The target is a PRD domain-containing protein from Streptobacillus, possibly a single domain of it.

Target sequence: MENLKMRVDILKQAGVIDENISSNVLKVIDMFKDKYNISLNEENGSMLVTHLTMMLKRMRDGESINPLESEELEELKTFTVYENAKDIYSKIEESINQKIDENEHGFMMTHLVTLLGGN

Starting antibody Fv, numbered sequentially along each chain: VH: QVQLQQPGAELVKPGASVKLSCKASGYTFTSYALHWVKQRPGHGLEWIGEILPRYGLINYNEKIQKKATLTADKSSSTAFMQLSSLTSEDSAVYYCARPESPGALAVWGAGTTVTVSS VL: DILLTQSPAILSVSPGERVSFSCRASQSVGDYLHWYQQRTNGSPRLLIKYASKLESGIPSRFSGSGSGTDFTLSINSVESEDIANYYCQQSSNGTLTFGSGTKLEIK

Predicted structure:
């Protein structure tokens, strides 16, 4: 957890992200521990935290991406942890006090399903 | 029509391993999770885990000792479960099943009866 | 851990009677509760998904109700082909847990 928070702080100090993005990513890291008892670290959380950080930067800058392919999303929706991932997705939006762009949804869900189901 | 085909029986010795197969037909194998469920004689149903054949992501039942290894072969539309270090408590019927919606197992194989006997 | 308690273990009814199966969860599962029928020597068969949604191809005499911790499967007029074990199963926490089952017998 500490290493991921340090990585976020380094990106802020380097000017890659601003204070608002840095603060929101840290809130989400804390939310995982506080709401779900999941301590994000370099092994389980580096990809998710990096994606979240870059996603927030794209949304700030008004950048759009092509969404996840529909076939990939359909397979994801059949995984049992998908419903748990949907709950976490909503809590992320609450933590950052904004809606995630619809073109980002499938990629965020992929990261969340991977975190929850990757034995 | 959607089908999951399983061999009827496997006879194995204690301490050995067995690899159970589940061949899917009538649907796109890579579009659905595939589950495994154990049923011992006189006992209820015990969920073992699920796999996403496209991604290879696996969700195991962490409340039981990890005895199973789940894999999928996309080219043959076949899911596999390897059971290792077999004991008499592993004697059971093992089902594969596919959801239509997450967590609700809509299609079931006929099951493979595994008998662990000295 | 989520425990599913099914009661009673055995139900004995006459043909044409209404019967109800009970499933109680040790903590809320929302509506992520499903019902299966398993006849002797058969595979489980999904009857009801998400507490109350009838699975395609299942006779309309089957229905499900409840939410949270208390769930009921009902058969409004029991037929001889309904002799089976009935299981509830939850999927609310990323794992699947089955109840111990209720056996339906016909008098």
């Amino acid at each position: 957890m500490e290493n991921l928070k340090m990585r976020v702080d380094i990106l802020k100090q380097a000017g890659v992200i601003d204070e608002n993005i840095s603060s929101n990513v840290l809130k989400v890291i804390d939310m995982f521990k506080d709401k779900y008892n999941i301590s994000l670290n370099e092994e389980n959380g580096s990809m998710l935290v990096t994606h979240l950080t870059m996603m927030l930067k794209r949304m700030r800058d008004g950048e759009s991406i092509n969404p996840l392919e529909s076939e990939e999303l359909e397979e994801l929706k059949t995984f049992t942890v998908y419903e748990n991932a949907k709950d976490i997705y909503s809590k992320i939006e609450e933590s950052i006090n904004q809606k995630i762009d619809e073109n980002e949804h499938g990629f965020m869900m992929t990261h969340l399903v991977t975190l929850l189901g990757g034995n | 029509q959607v089908q999951l085909q399983q061999p009827g029986a496997e006879l194995v010795k204690p301490g050995a391993s067995v690899k159970l197969s589940c061949k899917a037909s009538g649907y796109t194998f890579t579009s659905y999770a595939l589950h495994w469920v154990k049923q011992r004689p006189g006992h209820g149903l015990e969920w073992i885990g699920e796999i996403l054949p496209r991604y290879g992501l696996i969700n195991y039942n962490e409340k039981i000792q990890k005895k199973a290894t789940l894999t999928a072969d996309k080219s043959s539309s076949t899911a596999f479960m390897q059971l290792s270090s077999l004991t008499s408590e592993d004697s059971a019927v093992y089902y594969c099943a596919r959801p239509e919606s997450p967590g609700a197992l809509a299609v079931w194989g006929a099951g493979t009866t595994v008998t662990v006997s000295s | 851990d989520i425990l599913l308690t099914q009661s009673p273990a055995i139900l004995s009814v006459s043909p044409g009677e209404r019967v109800s199966f009970s499933c109680r969860a040790s903590q809320s599962v929302g509506d992520y509760l499903h019902w299966y029928q398993q006849r002797t020597n058969g595979s489980p068969r999904l009857l009801i998904k998400y507490a109350s949604k009838l699975e395609s191809g299942i006779p309309s005499r089957f229905s499900g109700s409840g939410s949270g911790t208390d769930f009921t499967l009902s058969i409004n007029s029991v037929e001889s082909e309904d002799i089976a074990n009935y299981y509830c199963q939850q999927s609310s926490n990323g794992t699947l847990t089955f109840g111990s089952g209720t056996k339906l017998e016909i008098k």

Every structure and binding effect described here is computed, not measured.

Q: Heavy Y55 rests against target L76, and the backbone of light S92 hydrogen-bonds to target N84. What follows from Y to R at heavy position 55 with S to A at light position 92?

A: The mutant is predicted to stabilize the complex and becomes the working design. Heavy R55 makes a backbone hydrogen bond to target E75, while light A92 keeps no lasting contact. Positive charge probably suits this glutamate-rich helix, though either mutation could contribute.

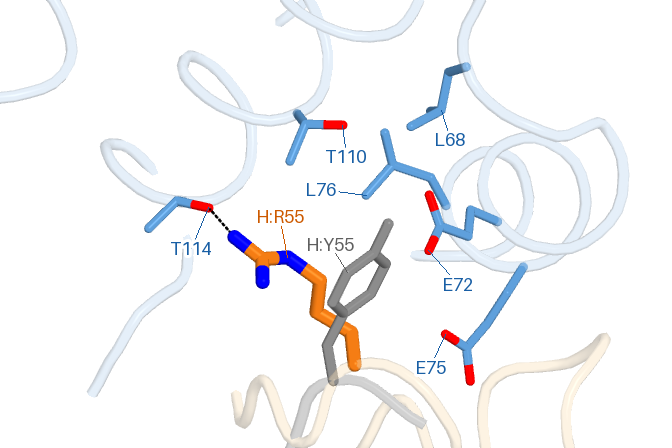
Heavy Y to R at position 55 near target E72, E75 and L76, with the old side chain gray, the new orange and the target blue. Dashes in these pictures mark polar contacts in a single prediction; some don't hold up in repeat predictions, and the text doesn't count them.

Q: Heavy R54 forms a salt bridge with target E71 and contacts E72 and E75; light A92 has no regular partner. What about R to N at heavy position 54 with A to Y at light position 92?

A: Binding is less likely, by the model. Heavy N54 retains only the backbone bond to target E75, and light Y92 finds no partner. Losing the salt bridge is a plausible cause.

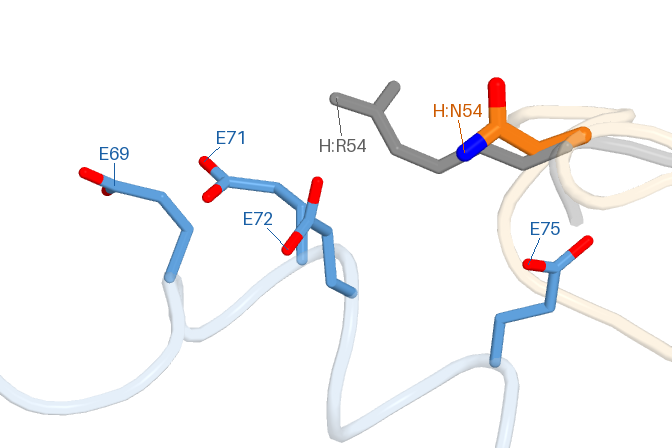
Heavy R to N at position 54, with target E71, E72 and E75.

Q: Heavy N59 lies against target F79, and heavy P102 grazes target K77 through T80 and E83. How does N to R at position 59 with P to V at position 102 fare?

A: The pair is predicted to destabilize the complex. Heavy R59 adds target V81 and a hydrogen bond to the L116 backbone, and heavy V102 meets target T80. However, heavy R55 loses its backbone bond and heavy L52 leaves target L76, so shifted neighbors may offset the gains.

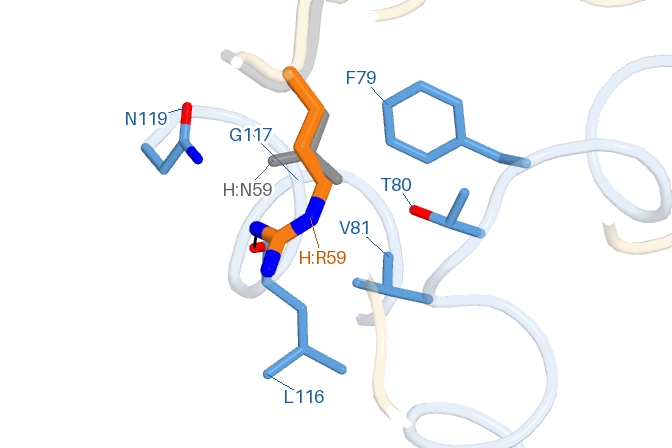
Heavy N to R at position 59, with target F79, V81 and L116.

Q: Heavy T30 brushes target E75, to which heavy R55 is hydrogen-bonded. What comes of T to R at position 30 with R to D at position 55?

A: By the model, this mutant is far less likely to bind. It cannot be placed reliably, so its contacts are unknown, but aspartate would probably be repelled by the target's glutamates.

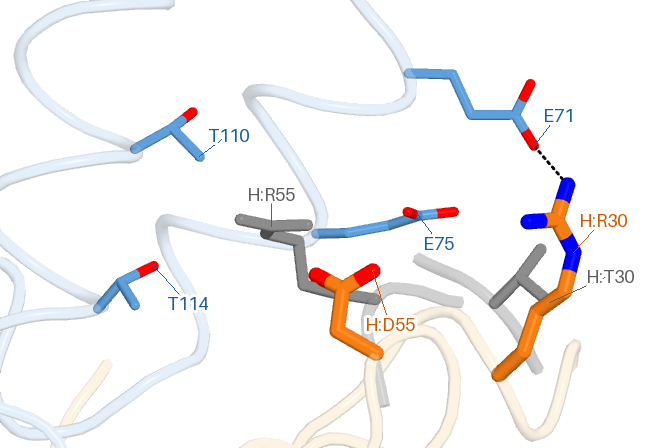
Heavy T to R at position 30 and R to D at position 55, with target E71 and E75.

Q: Heavy Y32 leans on target T78, and heavy H35 just reaches target T80. What happens with Y to F at position 32 and H to L at position 35?

A: Destabilization is predicted. Both new residues keep those contacts, which leaves the result largely unexplained, although heavy R55 again loses its backbone bond.

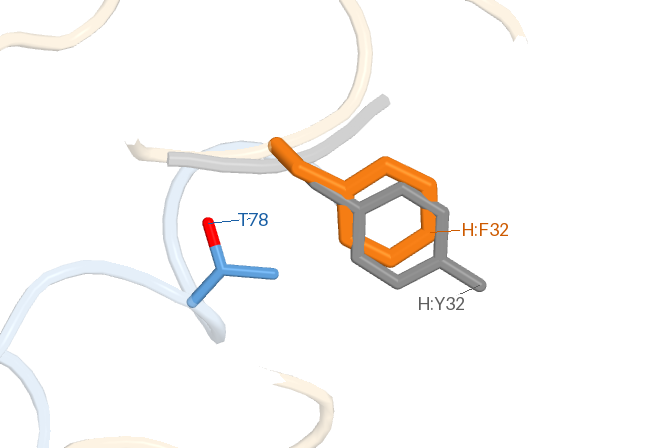
Heavy Y to F at position 32, with target T78.

Q: Light N93 skims target N84, and light G94 skims target T80, V81 and N84. What is the effect of N to T at position 93 with G to I at position 94?

A: The complex is predicted to be strongly destabilized. Light T93 makes only faint contacts, and light I94 presses against target V81. Branched side chains may crowd this loop or restrict a shape that glycine allowed.

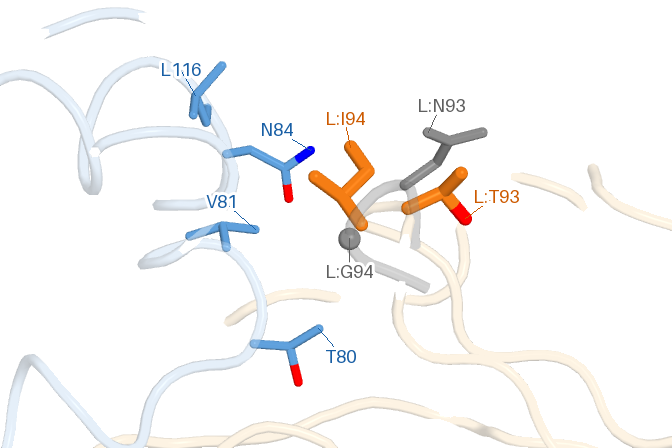
Light N to T at position 93 and G to I at position 94, with target T80, V81 and N84.

Q: Heavy S31 sits against target E74, and light G94 lies near target V81. What about S to K at heavy position 31 with G to S at light position 94?

A: Predicted stability is essentially unchanged, and the working design stays. Heavy K31 meets target E71 without a salt bridge, and light S94 grazes target V81 and L116. A small residue seems tolerable at light position 94.

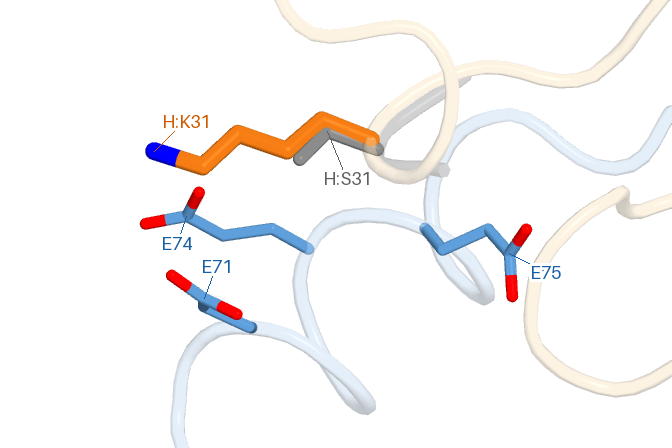
Heavy S to K at position 31, with target E71, E74 and E75.

Q: Heavy L52 nestles among target E75, L76 and F79, while light A92 remains unpaired. How does L to W at heavy position 52 with A to I at light position 92 do?

A: The model makes binding far less likely and yields no dependable arrangement. Tryptophan may be too large for the space leucine fills.

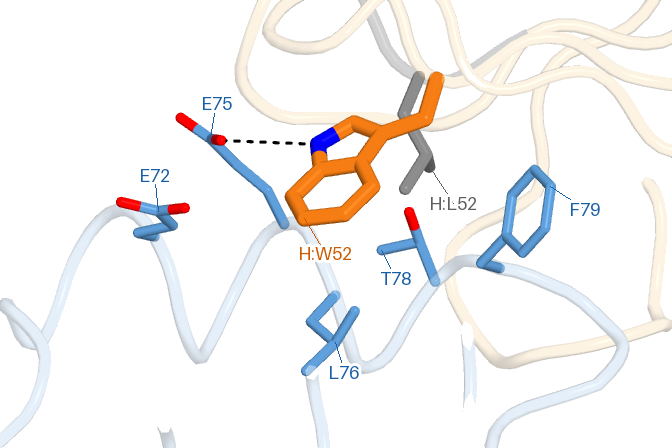
Heavy L to W at position 52, with target E75, L76 and F79.

Q: Heavy S31 touches target E74, and heavy P102 lies loosely near target T78 and E83. What follows from S to D at position 31 with P to D at position 102?

A: A large destabilization is predicted. Heavy D31 sits near target E71, E74 and E75, and heavy D102 approaches target E83. Both probably suffer repulsion between like charges.

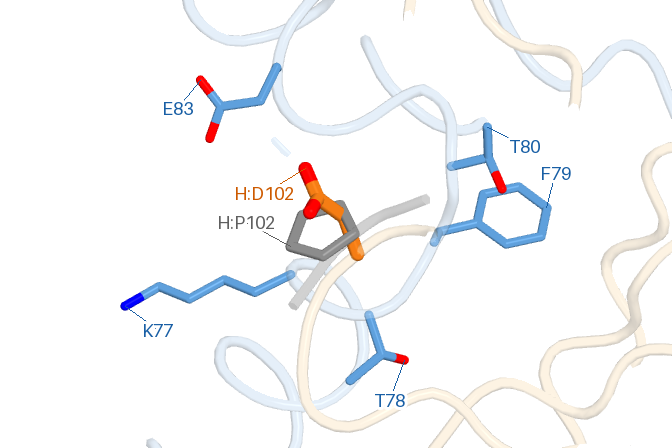
Heavy P to D at position 102, with target K77, T78 and E83.

Q: Heavy Y32 contacts target T78, and heavy L57 covers target F79, V113, T114 and G118. What results from Y to F at position 32 with L to A at position 57?

A: This mutant is less likely to bind, by the model. Heavy F32 keeps target T78, but heavy A57 reaches only F79, and heavy I58 loses its backbone bond to target N119. Alanine seems too short, though the phenylalanine, shared with an earlier setback, may also cost something.

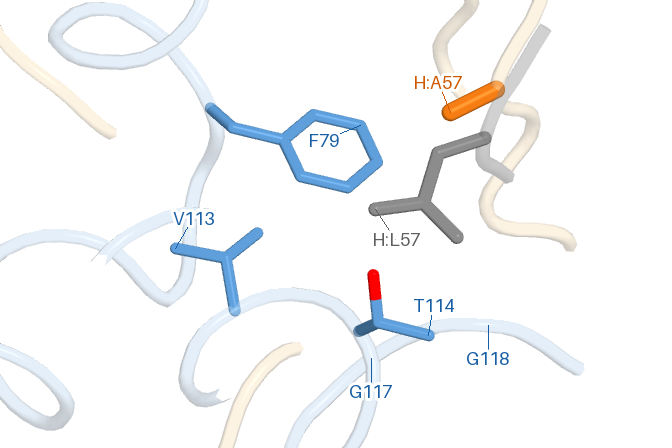
Heavy L to A at position 57, with target F79, V113 and T114.

Q: Heavy L57 spans that same patch, and light S91 brushes target T80. What about L to I at heavy position 57 with S to A at light position 91?

A: These mutations are predicted to stabilize the complex, and both enter the working design. Heavy I57 holds target F79, V113 and T114, and light A91 still brushes T80. Heavy R54 gains a salt bridge to target E75, while heavy R55 and I58 lose backbone bonds. Isoleucine preserves hydrophobic bulk, but the contacts do not clearly explain the gain.

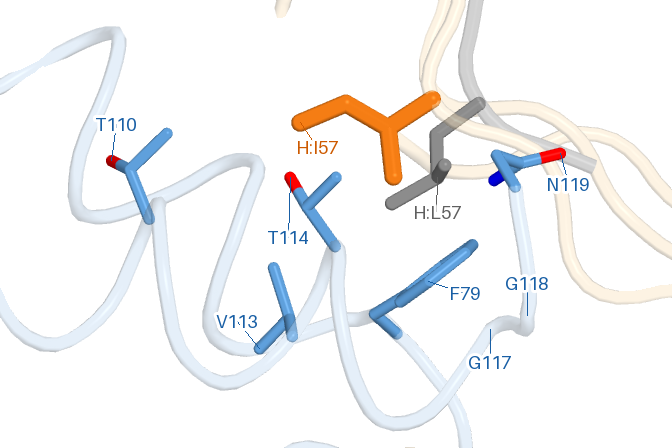
Heavy L to I at position 57, with target F79, V113 and T114.

Q: Heavy S31 now hydrogen-bonds to target E71, and heavy R55 forms a salt bridge with target E72. What comes of S to I at position 31 with R to F at position 55?

A: The model predicts strong destabilization. Heavy I31 touches target E71, and heavy F55 contacts target E72, L76 and T110 with a backbone bond to E75. Both original polar interactions vanish, as does the bridge from heavy R54 to target E75, and nonpolar contact apparently cannot replace them.

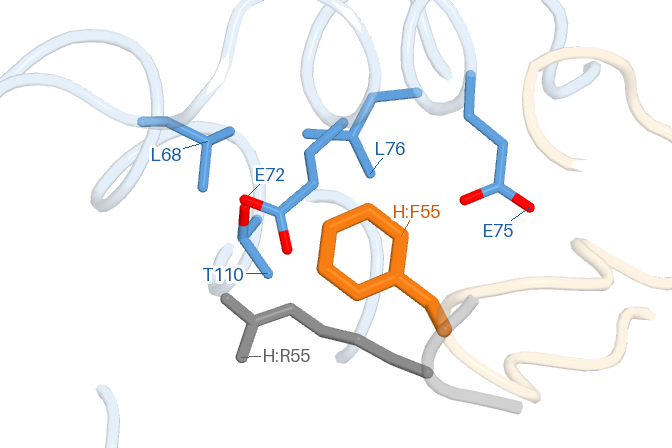
Heavy R to F at position 55, with target E72, L76 and T110.

Q: Heavy T28 grazes target E71, and heavy L52 fits against target E75, L76 and F79. What happens with T to G at position 28 and L to F at position 52?

A: Binding becomes far less likely, by the model, and the placement is unreliable. Alongside the tryptophan mutant, this suggests that aromatic rings fit poorly at heavy position 52, though neither was tried alone.

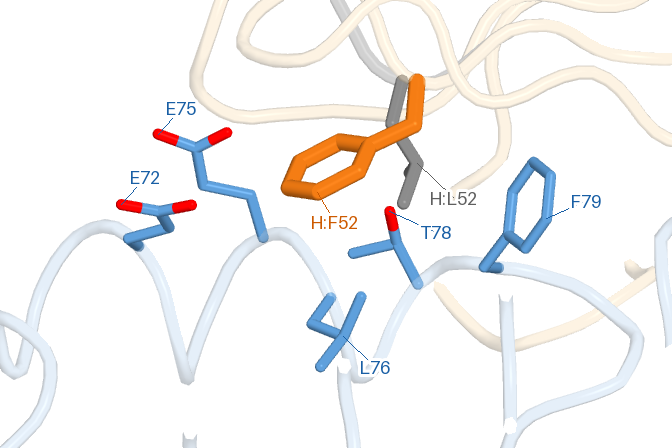
Heavy L to F at position 52, with target E75, L76 and F79.

Q: The backbone of heavy I58 hydrogen-bonds to target N119, and light Y32 just reaches target E83. How does I to T at heavy position 58 with Y to K at light position 32 fare?

A: Stabilization is predicted, and both mutations join the working design. Heavy T58 keeps the backbone bond and adds a side-chain hydrogen bond to target N119. Light K32 has no lasting contact. The hydroxyl may explain the gain, although lysine could also complement the acidic target from a distance.

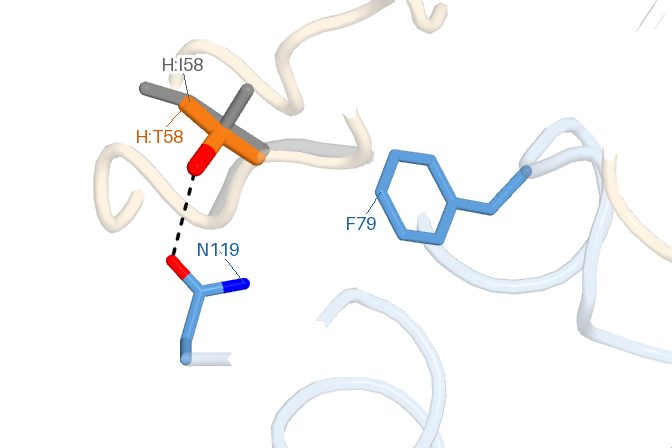
Heavy I to T at position 58, with target F79 and N119.

This last mutant is the best overall, far more likely to bind than the start by the model, with a confidently predicted interface. It carries heavy R55, I57 and T58, and light K32, A91 and A92.

Final sequence: VH: QVQLQQPGAELVKPGASVKLSCKASGYTFTSYALHWVKQRPGHGLEWIGEILPRRGITNYNEKIQKKATLTADKSSSTAFMQLSSLTSEDSAVYYCARPESPGALAVWGAGTTVTVSS VL: DILLTQSPAILSVSPGERVSFSCRASQSVGDKLHWYQQRTNGSPRLLIKYASKLESGIPSRFSGSGSGTDFTLSINSVESEDIANYYCQQAANGTLTFGSGTKLEIK

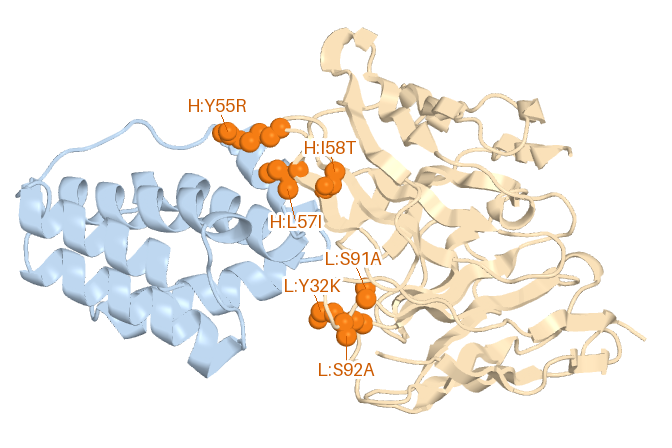
The final complex, with the target pale blue, the binder pale orange and mutated side chains as orange spheres.

The predictions favor a binder centered on target T78, F79 and T80. Heavy Y32, A33 and P102 surround T78, while heavy E50 hydrogen-bonds to T80 and light L96 rests against it. Target F79 calls for medium aliphatic side chains at heavy positions 52 and 57, the acidic helix for arginines at heavy 54 and 55, and target N119 for a hydrogen-bonding partner such as heavy T58.

With the caveat that mutations came in pairs, the predictions disfavor acidic residues facing the target's glutamates, aromatic rings at heavy position 52, alanine at heavy 57 and bulk at light 94.